Engineer: The target is a cyanobacterial STAS/SEC14 domain-containing protein: MLKTFHRGRHLIWYDDILRDTRQLLKVINELSDADLGQFIEGALLVRARRRAPALPSEETALLLEINQGIPTDLRDRYQGLLEKRDEGALTDAEYAELLESNEQIEAIGVKRIEALAELATIRQVPLLKLMEDLGIQSPGVRS

The starting minibinder has 72 residues: RITLREVLEYLFNEYINNFGSSEEKRKEYEKMLEEVKEIALEIFDDDGDEDEDISPKQAKKIIRIFARLLRR

Structure prediction before any mutation:
Amino acid sequence: MLKTFHRGRHLIWYDDILRDTRQLLKVINELSDADLGQFIEGALLVRARRRAPALPSEETALLLEINQGIPTDLRDRYQGLLEKRDEGALTDAEYAELLESNEQIEAIGVKRIEALAELATIRQVPLLKLMEDLGIQSPGVRS
Amino acid sequence: RITLREVLEYLFNEYINNFGSSEEKRKEYEKMLEEVKEIALEIFDDDGDEDEDISPKQAKKIIRIFARLLRR
Repeated sequence: MLKTFHRGRHLIWYDDILRDTRQLLKVINELSDADLGQFIEGALLVRARRRAPALPSEETALLLEINQGIPTDLRDRYQGLLEKRDEGALTDAEYAELLESNEQIEAIGVKRIEALAELATIRQVPLLKLMEDLGIQSPGVRS
Repeated sequence: RITLREVLEYLFNEYINNFGSSEEKRKEYEKMLEEVKEIALEIFDDDGDEDEDISPKQAKKIIRIFARLLRR
């Protein structure tokens, strides 16, 4: 008597067999050599996933976003413009450049805090703890 | 979710790391972040303090306010 397997993976044949190791081994012993090889490879993959702490792909994307930072050219130009402003030497064109650079840095910060907040939620930790774990701490704060 | 204090600490650490670690700059950022805190508490129209949760939209506004003060 043959039972149909559900394509949605909601129900598999003989669920009780998968929970009884002795029963499972009897089923495995009846496999062809090719099917047995496939089963062994699949079991090794399950074991490897259990042993290796894999970062979820969502966490990987968030970590990449968090680590991007401010491009070196943008950071250096913005700082130079701020120093020139403090000396009172900024031209109208340089002030427009300061405003544009400031908007770009603001946008980077907004994206970064969003990624940090989402990752903190996934890991169920406070934001400041996450920042400490990732090494995002001011050197002056860590005396 | 996140708190006002956490966003202010984020901004402090980020700007010190990117733009300077001198004592003068650190004090400048601390003073500006106190201004941001006062403005944020007034704008959010709540009786809370810096340790209450804020929305992502509020966090973005805090970052924008700080950026505006820095370039003034």

Where do they meet?

Analyst: On a mostly helical surface. Binder helix 1 runs from target L127 and L128, past I113, to I70 and Y78. Binder helix 3 follows target E114, V110, E106 and N102 toward R85. Every structure here, and every gain, loss or tie, is a computational estimate.

Engineer: Does I63V improve the binder's affinity?

Analyst: Yes, predicted affinity rises sharply. In helix 3, valine keeps isoleucine's contacts with target V110 and I113 and adds G109, while binder R68 gains a salt bridge to target E106. The smaller side chain probably lets the helices sit closer. This variant becomes the incumbent.

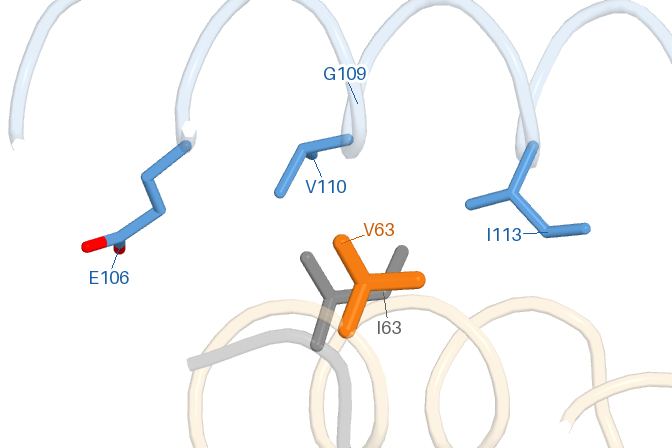
I63V near target G109, V110 and I113, with the old side chain gray, the new one orange and target residues blue. In every panel, a dashed line is a polar contact in that particular model; the text goes by what most predictions agree on, which may be fewer bonds.

Engineer: Should I worry about A67M?

Analyst: No, predicted binding holds steady. Alanine touches target E106; methionine adds I105 and a backbone hydrogen bond to N102. Binder R68 loses its salt bridge, perhaps cancelling the benefit. A67 stays.

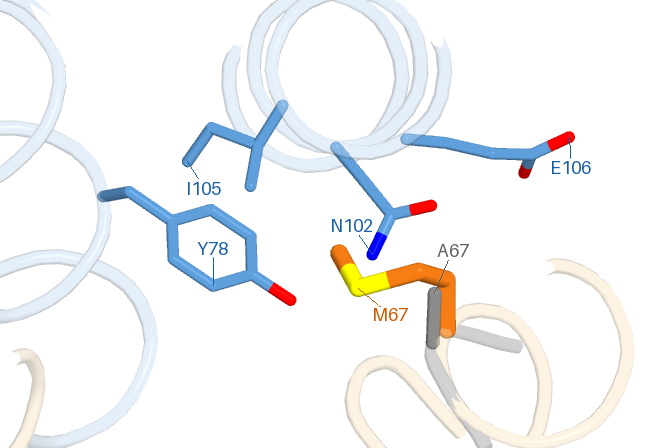
A67M with target N102, I105 and E106.

Engineer: Does E6W push affinity up or down?

Analyst: Far down, in the prediction. This helix 1 glutamate rests against target L127 and L128. Tryptophan trades L128 for M131, and binder Y10 loses target L116 and M131, suggesting that the bulky ring disturbs neighbouring packing.

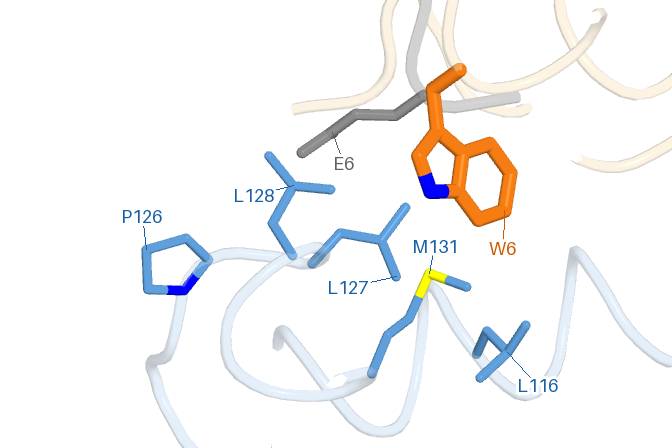
E6W with target L127, L128 and M131.

Engineer: How is binding affected by K60L?

Analyst: Very negatively, with no reliable complex predicted. Lysine lies along target V110 and forms a salt bridge with E114. Leucine cannot pair with that acid, which may explain the loss.

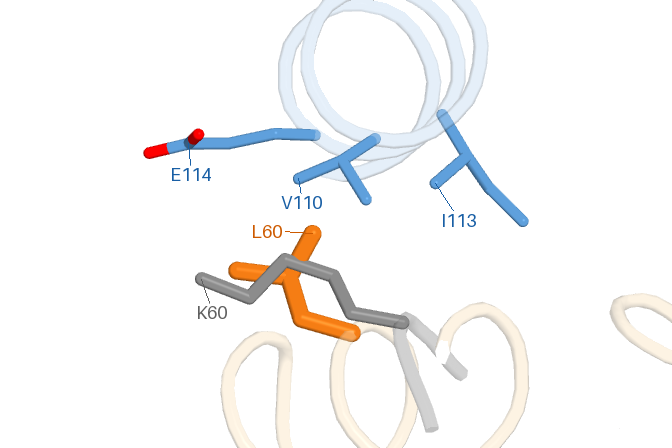
K60L with target V110, I113 and E114.

Engineer: Can you tell me whether E6V/E14K/R68S improves affinity?

Analyst: Predicted affinity drops steeply, and the binder's placement becomes uncertain. Besides altering the contact with target L127 and L128, this removes the partners of target R112 and E106, and K14 could repel R112. No single replacement can be blamed.

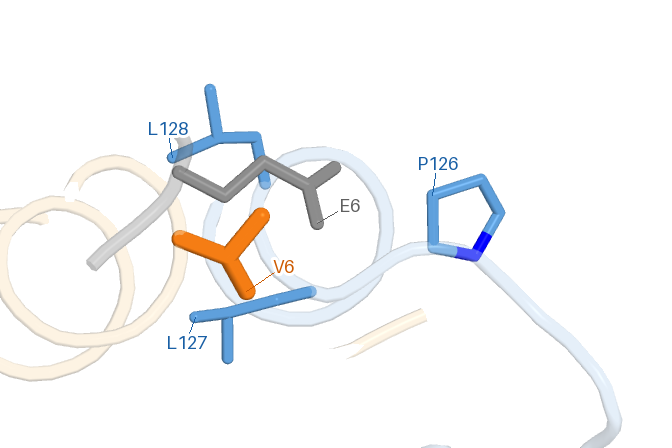
E6V, laid onto the earlier design's pose, with target P126, L127 and L128.

Engineer: Might V63L wreck binding?

Analyst: Yes, predicted binding is far worse, without a dependable docking. Valine fits against target G109, V110 and I113. It beats both isoleucine and leucine, so space here appears tight.

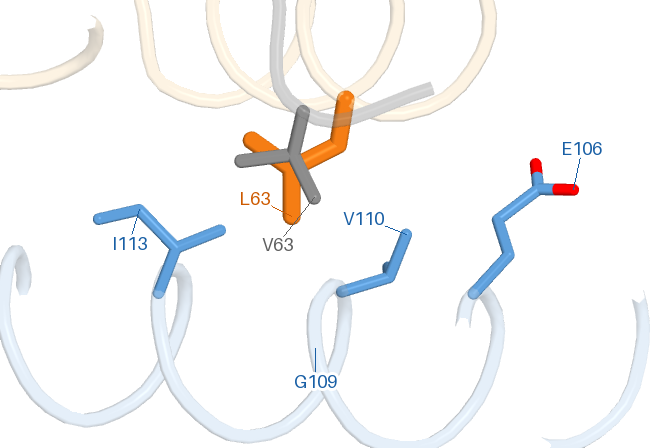
V63L with target G109, V110 and I113.

Engineer: Which way does A67M/L70M/R71P move affinity?

Analyst: Neither way, by the prediction. At the end of helix 3, M67 adds target I105, M70 keeps Y78 but loses L82, and P71 adds L98 to arginine's L99 and N102. Binder R64 and R68 lose their salt bridges to target E106, so gains and losses may balance. The incumbent stands.

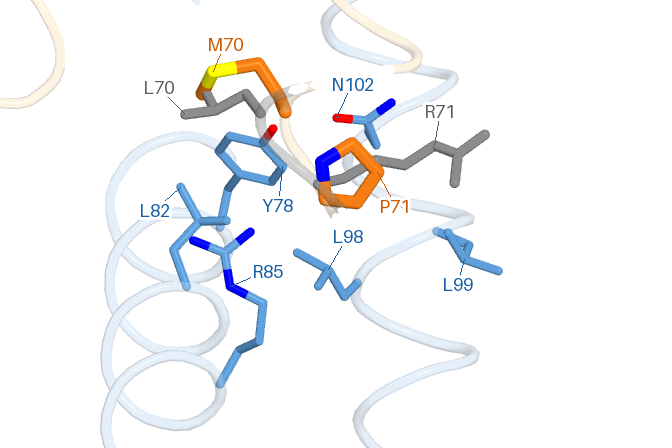
R71P and L70M with target Y78, L82, L98, L99 and N102.

Engineer: What does E6G do to binding?

Analyst: Little, computationally. Glycine only grazes target L127 and L128, while binder R1 gains a backbone hydrogen bond to L127. Position 6 seems to tolerate losing its side chain better than gaining a large ring. E6 stays.

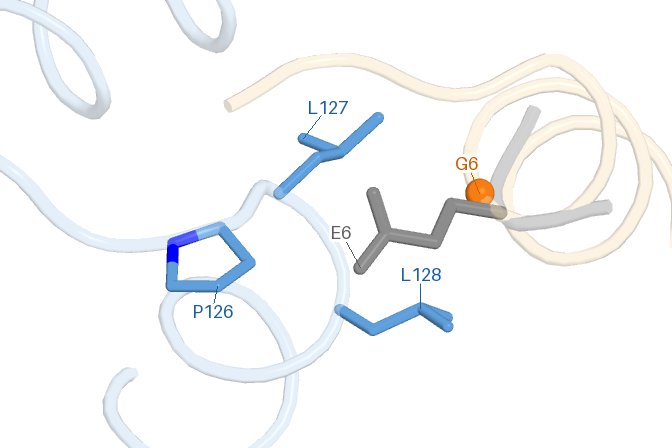
E6G with target P126, L127 and L128.

Engineer: Does R71N improve affinity?

Analyst: No, predicted affinity drops. Asparagine hydrogen-bonds to target N102 but gives up arginine's contact with L99 and backbone bond to R85. Binder L70 also loses target Y78 and L82. A short polar group apparently covers this patch poorly.

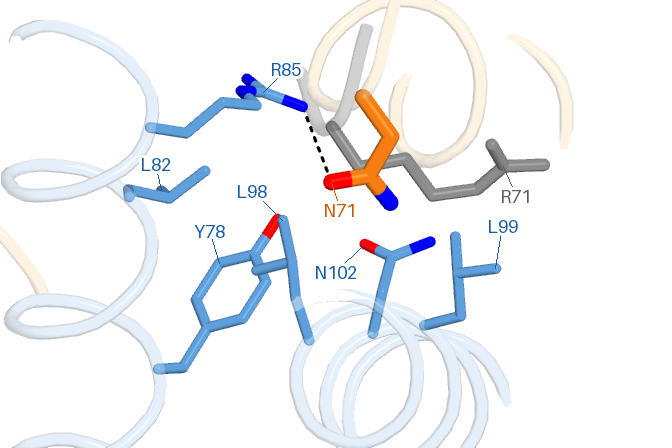
R71N with target R85, L99 and N102.

Engineer: Is L70M cause for concern?

Analyst: No, it is predicted to enhance binding. Methionine keeps the backbone hydrogen bond to target R85 but loses leucine's contacts with Y78 and L82, and binder R64 loses its salt bridge. The contacts don't explain the gain. This is the new incumbent.

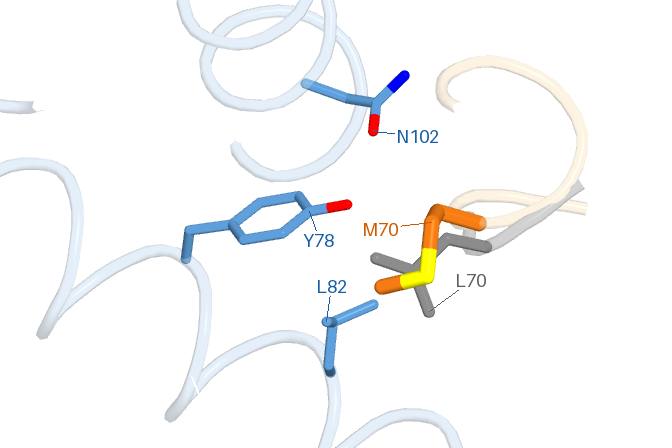
L70M with target Y78, L82 and N102.

Engineer: Up or down for Y10F/N18L/F19D?

Analyst: Predicted affinity goes far down. F10 keeps tyrosine's contacts and adds target R112. L18 takes over the patch of target I70, R75 and Y78 that F19 occupied, while D19 sits by L82, near the like-charged D86. Trading an aromatic ring for that repulsion is a plausible cause, though not isolated.

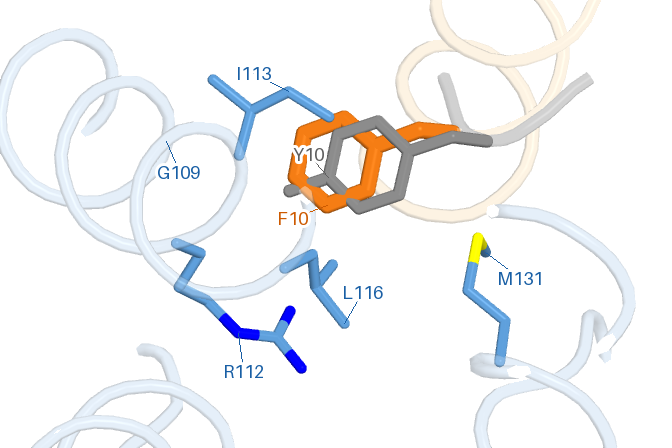
Y10F with target R112, I113, L116 and M131.

Engineer: How does R71V affect binding?

Analyst: Hardly at all, in the model. Valine keeps target L99 and N102 and adds L98. Given asparagine's result, nonpolar contact seems to matter more here than charge. R71 stays.

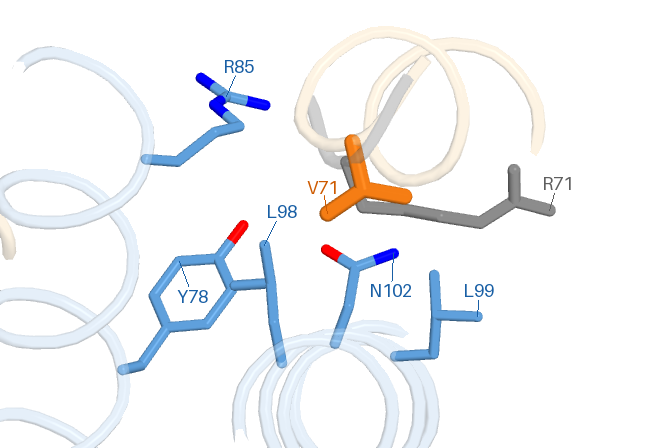
R71V with target L98, L99 and N102.

Engineer: Does L11I raise affinity?

Analyst: No, predicted affinity is steady. Neither side chain at this helix 1 position makes lasting contact with the target, and their chemistry is similar. L11 stays.

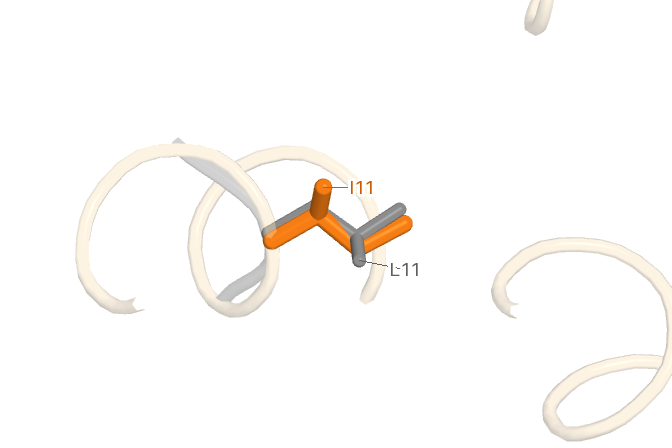
L11I, with no target residue close enough to draw.

Engineer: Should Y10W/N17L/A59E worry me?

Analyst: Yes, predicted binding worsens greatly, and no clear bound arrangement emerges. Tryptophan may crowd tyrosine's site among target I113, L116 and M131, and E59 puts a charge where alanine brushes I113. N17 has no steady contact to lose. The effects can't be separated.

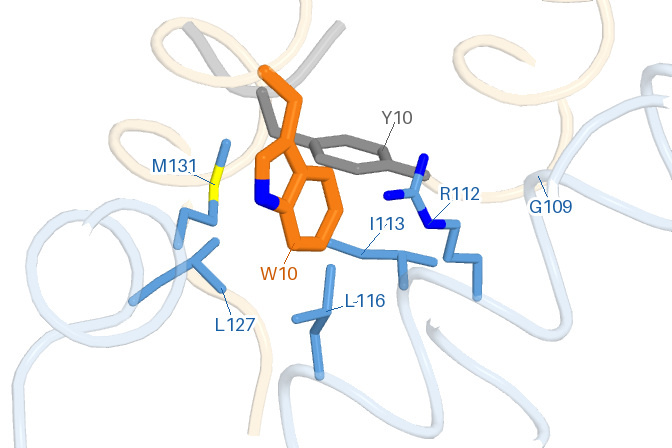
Y10W, laid onto the earlier design's pose, with target I113, L116 and M131.

Engineer: Where does Y15W/F19M/R68H send affinity?

Analyst: Far down, with the predicted complex unreliable. It enlarges a residue that skims target I105, removes the ring against I70, R75 and Y78, and replaces E106's salt-bridge partner. Any of these could contribute.

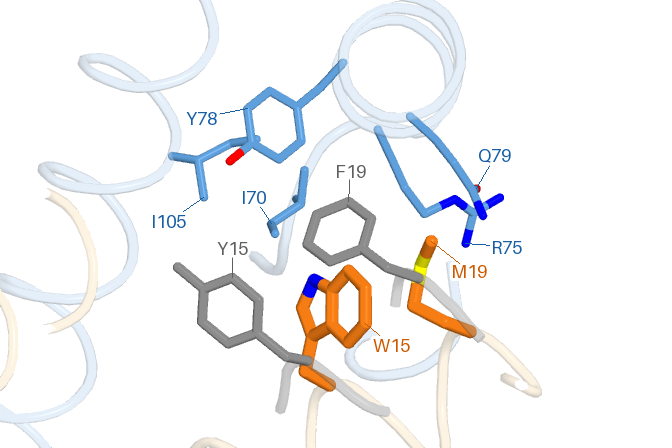
F19M and Y15W, laid onto the earlier design's pose, with target I70, R75, Y78 and I105.

Engineer: How is binding affected by F19Y?

Analyst: Negatively, the prediction says. Tyrosine keeps target R75 and Y78 and gains I105, but loses I70 and the backbone hydrogen bond to Q79. The added hydroxyl probably shifts the ring from its seat.

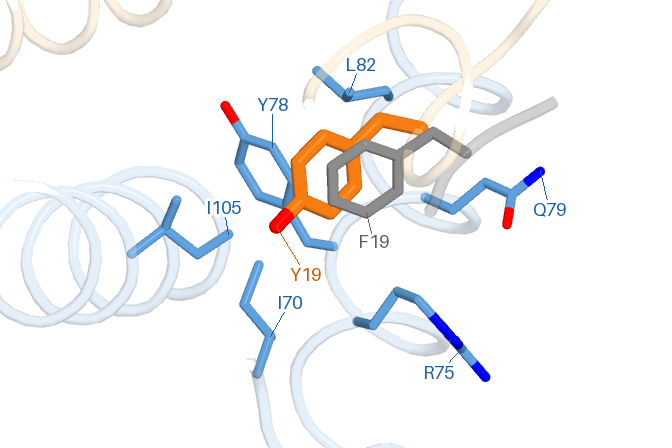
F19Y with target I70, R75, Y78, Q79 and I105.

Engineer: Does R1Q/Y10F/N13V improve affinity?

Analyst: Yes, predicted affinity improves. Q1 loses arginine's faint contact with target P126 and L127, and F10 adds R112. Where N13 only brushes target M131, valine nestles against M131, I136, Q137 and S138. Binder I16, N17 and R26 also engage that target loop. Better packing there could explain the gain, but the replacements come together, and all enter the incumbent.

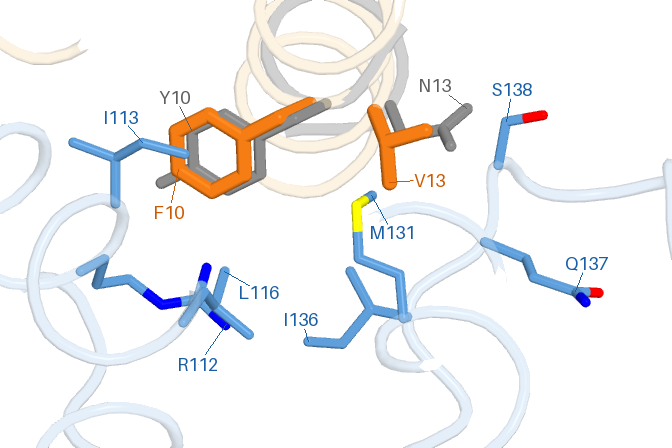
Y10F and N13V with target R112, I113, M131, I136, Q137 and S138.

Engineer: Could E9L damage binding?

Analyst: It is predicted to leave binding alone. Both side chains touch target L128, so the extra hydrophobicity seems to buy nothing, and binder R26 loses its hydrogen bond to target P139. E9 stays.

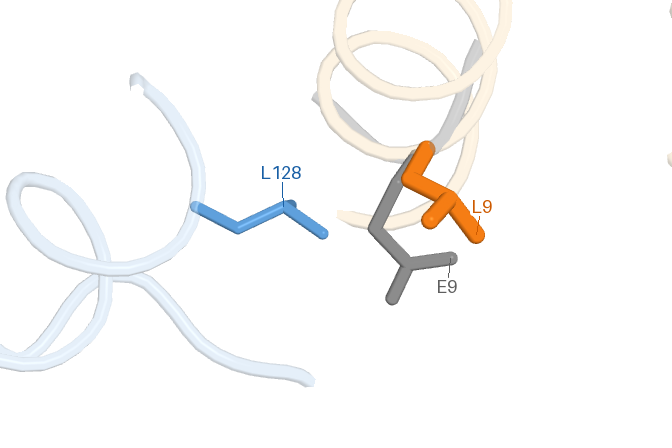
E9L with target L128.

Engineer: Does F10Y move affinity up or down?

Analyst: Neither, as modelled. Both rings contact target R112, I113, L116 and M131, so F10 stays. This suggests the earlier gain comes from N13V, R1Q or both, with the contacts pointing toward N13V.

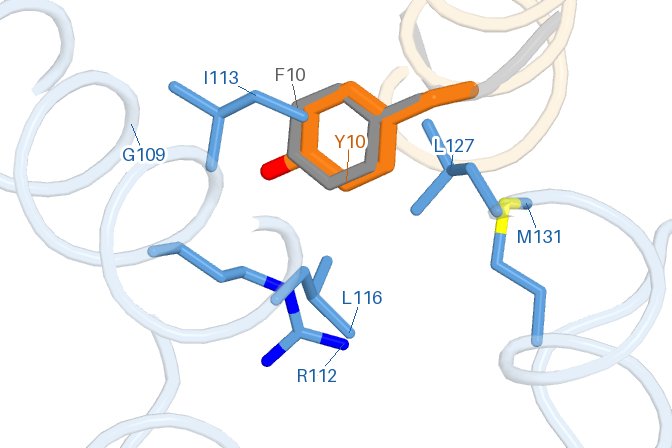
F10Y with target R112, I113, L116 and M131.

Engineer: Which design comes out best?

Analyst: The one carrying R1Q/Y10F/N13V/I63V/L70M, predicted to bind far better than the start, with a confidently modelled interface: QITLREVLEFLFVEYINNFGSSEEKRKEYEKMLEEVKEIALEIFDDDGDEDEDISPKQAKKIVRIFARLMRR

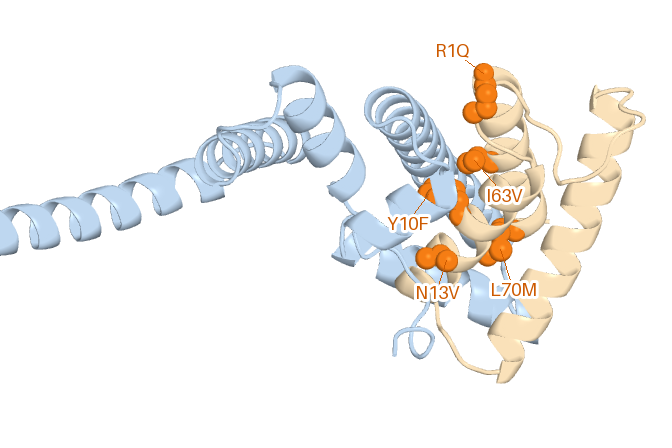
The final complex, with the target pale blue, the binder pale orange and side chains differing from the start as orange spheres.

Engineer: What does this target want from a binder?

Analyst: The predictions favor close nonpolar packing flanked by complementary charges. On binder helix 3, that means a small valine at 63 against target G109, V110 and I113, lysine at 60 for target E114, methionine over leucine at 70, and arginine or valine at 71 to reach target L99.

On helix 1, they favor phenylalanine or tyrosine at 10, phenylalanine at 19 against target I70 and Y78, and probably valine at 13 beside the target's I136 loop. Keeping binder E14 for target R112 and R68 for target E106 looks prudent, though neither is changed alone. Binder positions 9, 11 and 67 tolerate the replacements tried.

The predictions argue against tryptophan at 6, tyrosine at 19, leucine at 60 or 63, and asparagine at 71.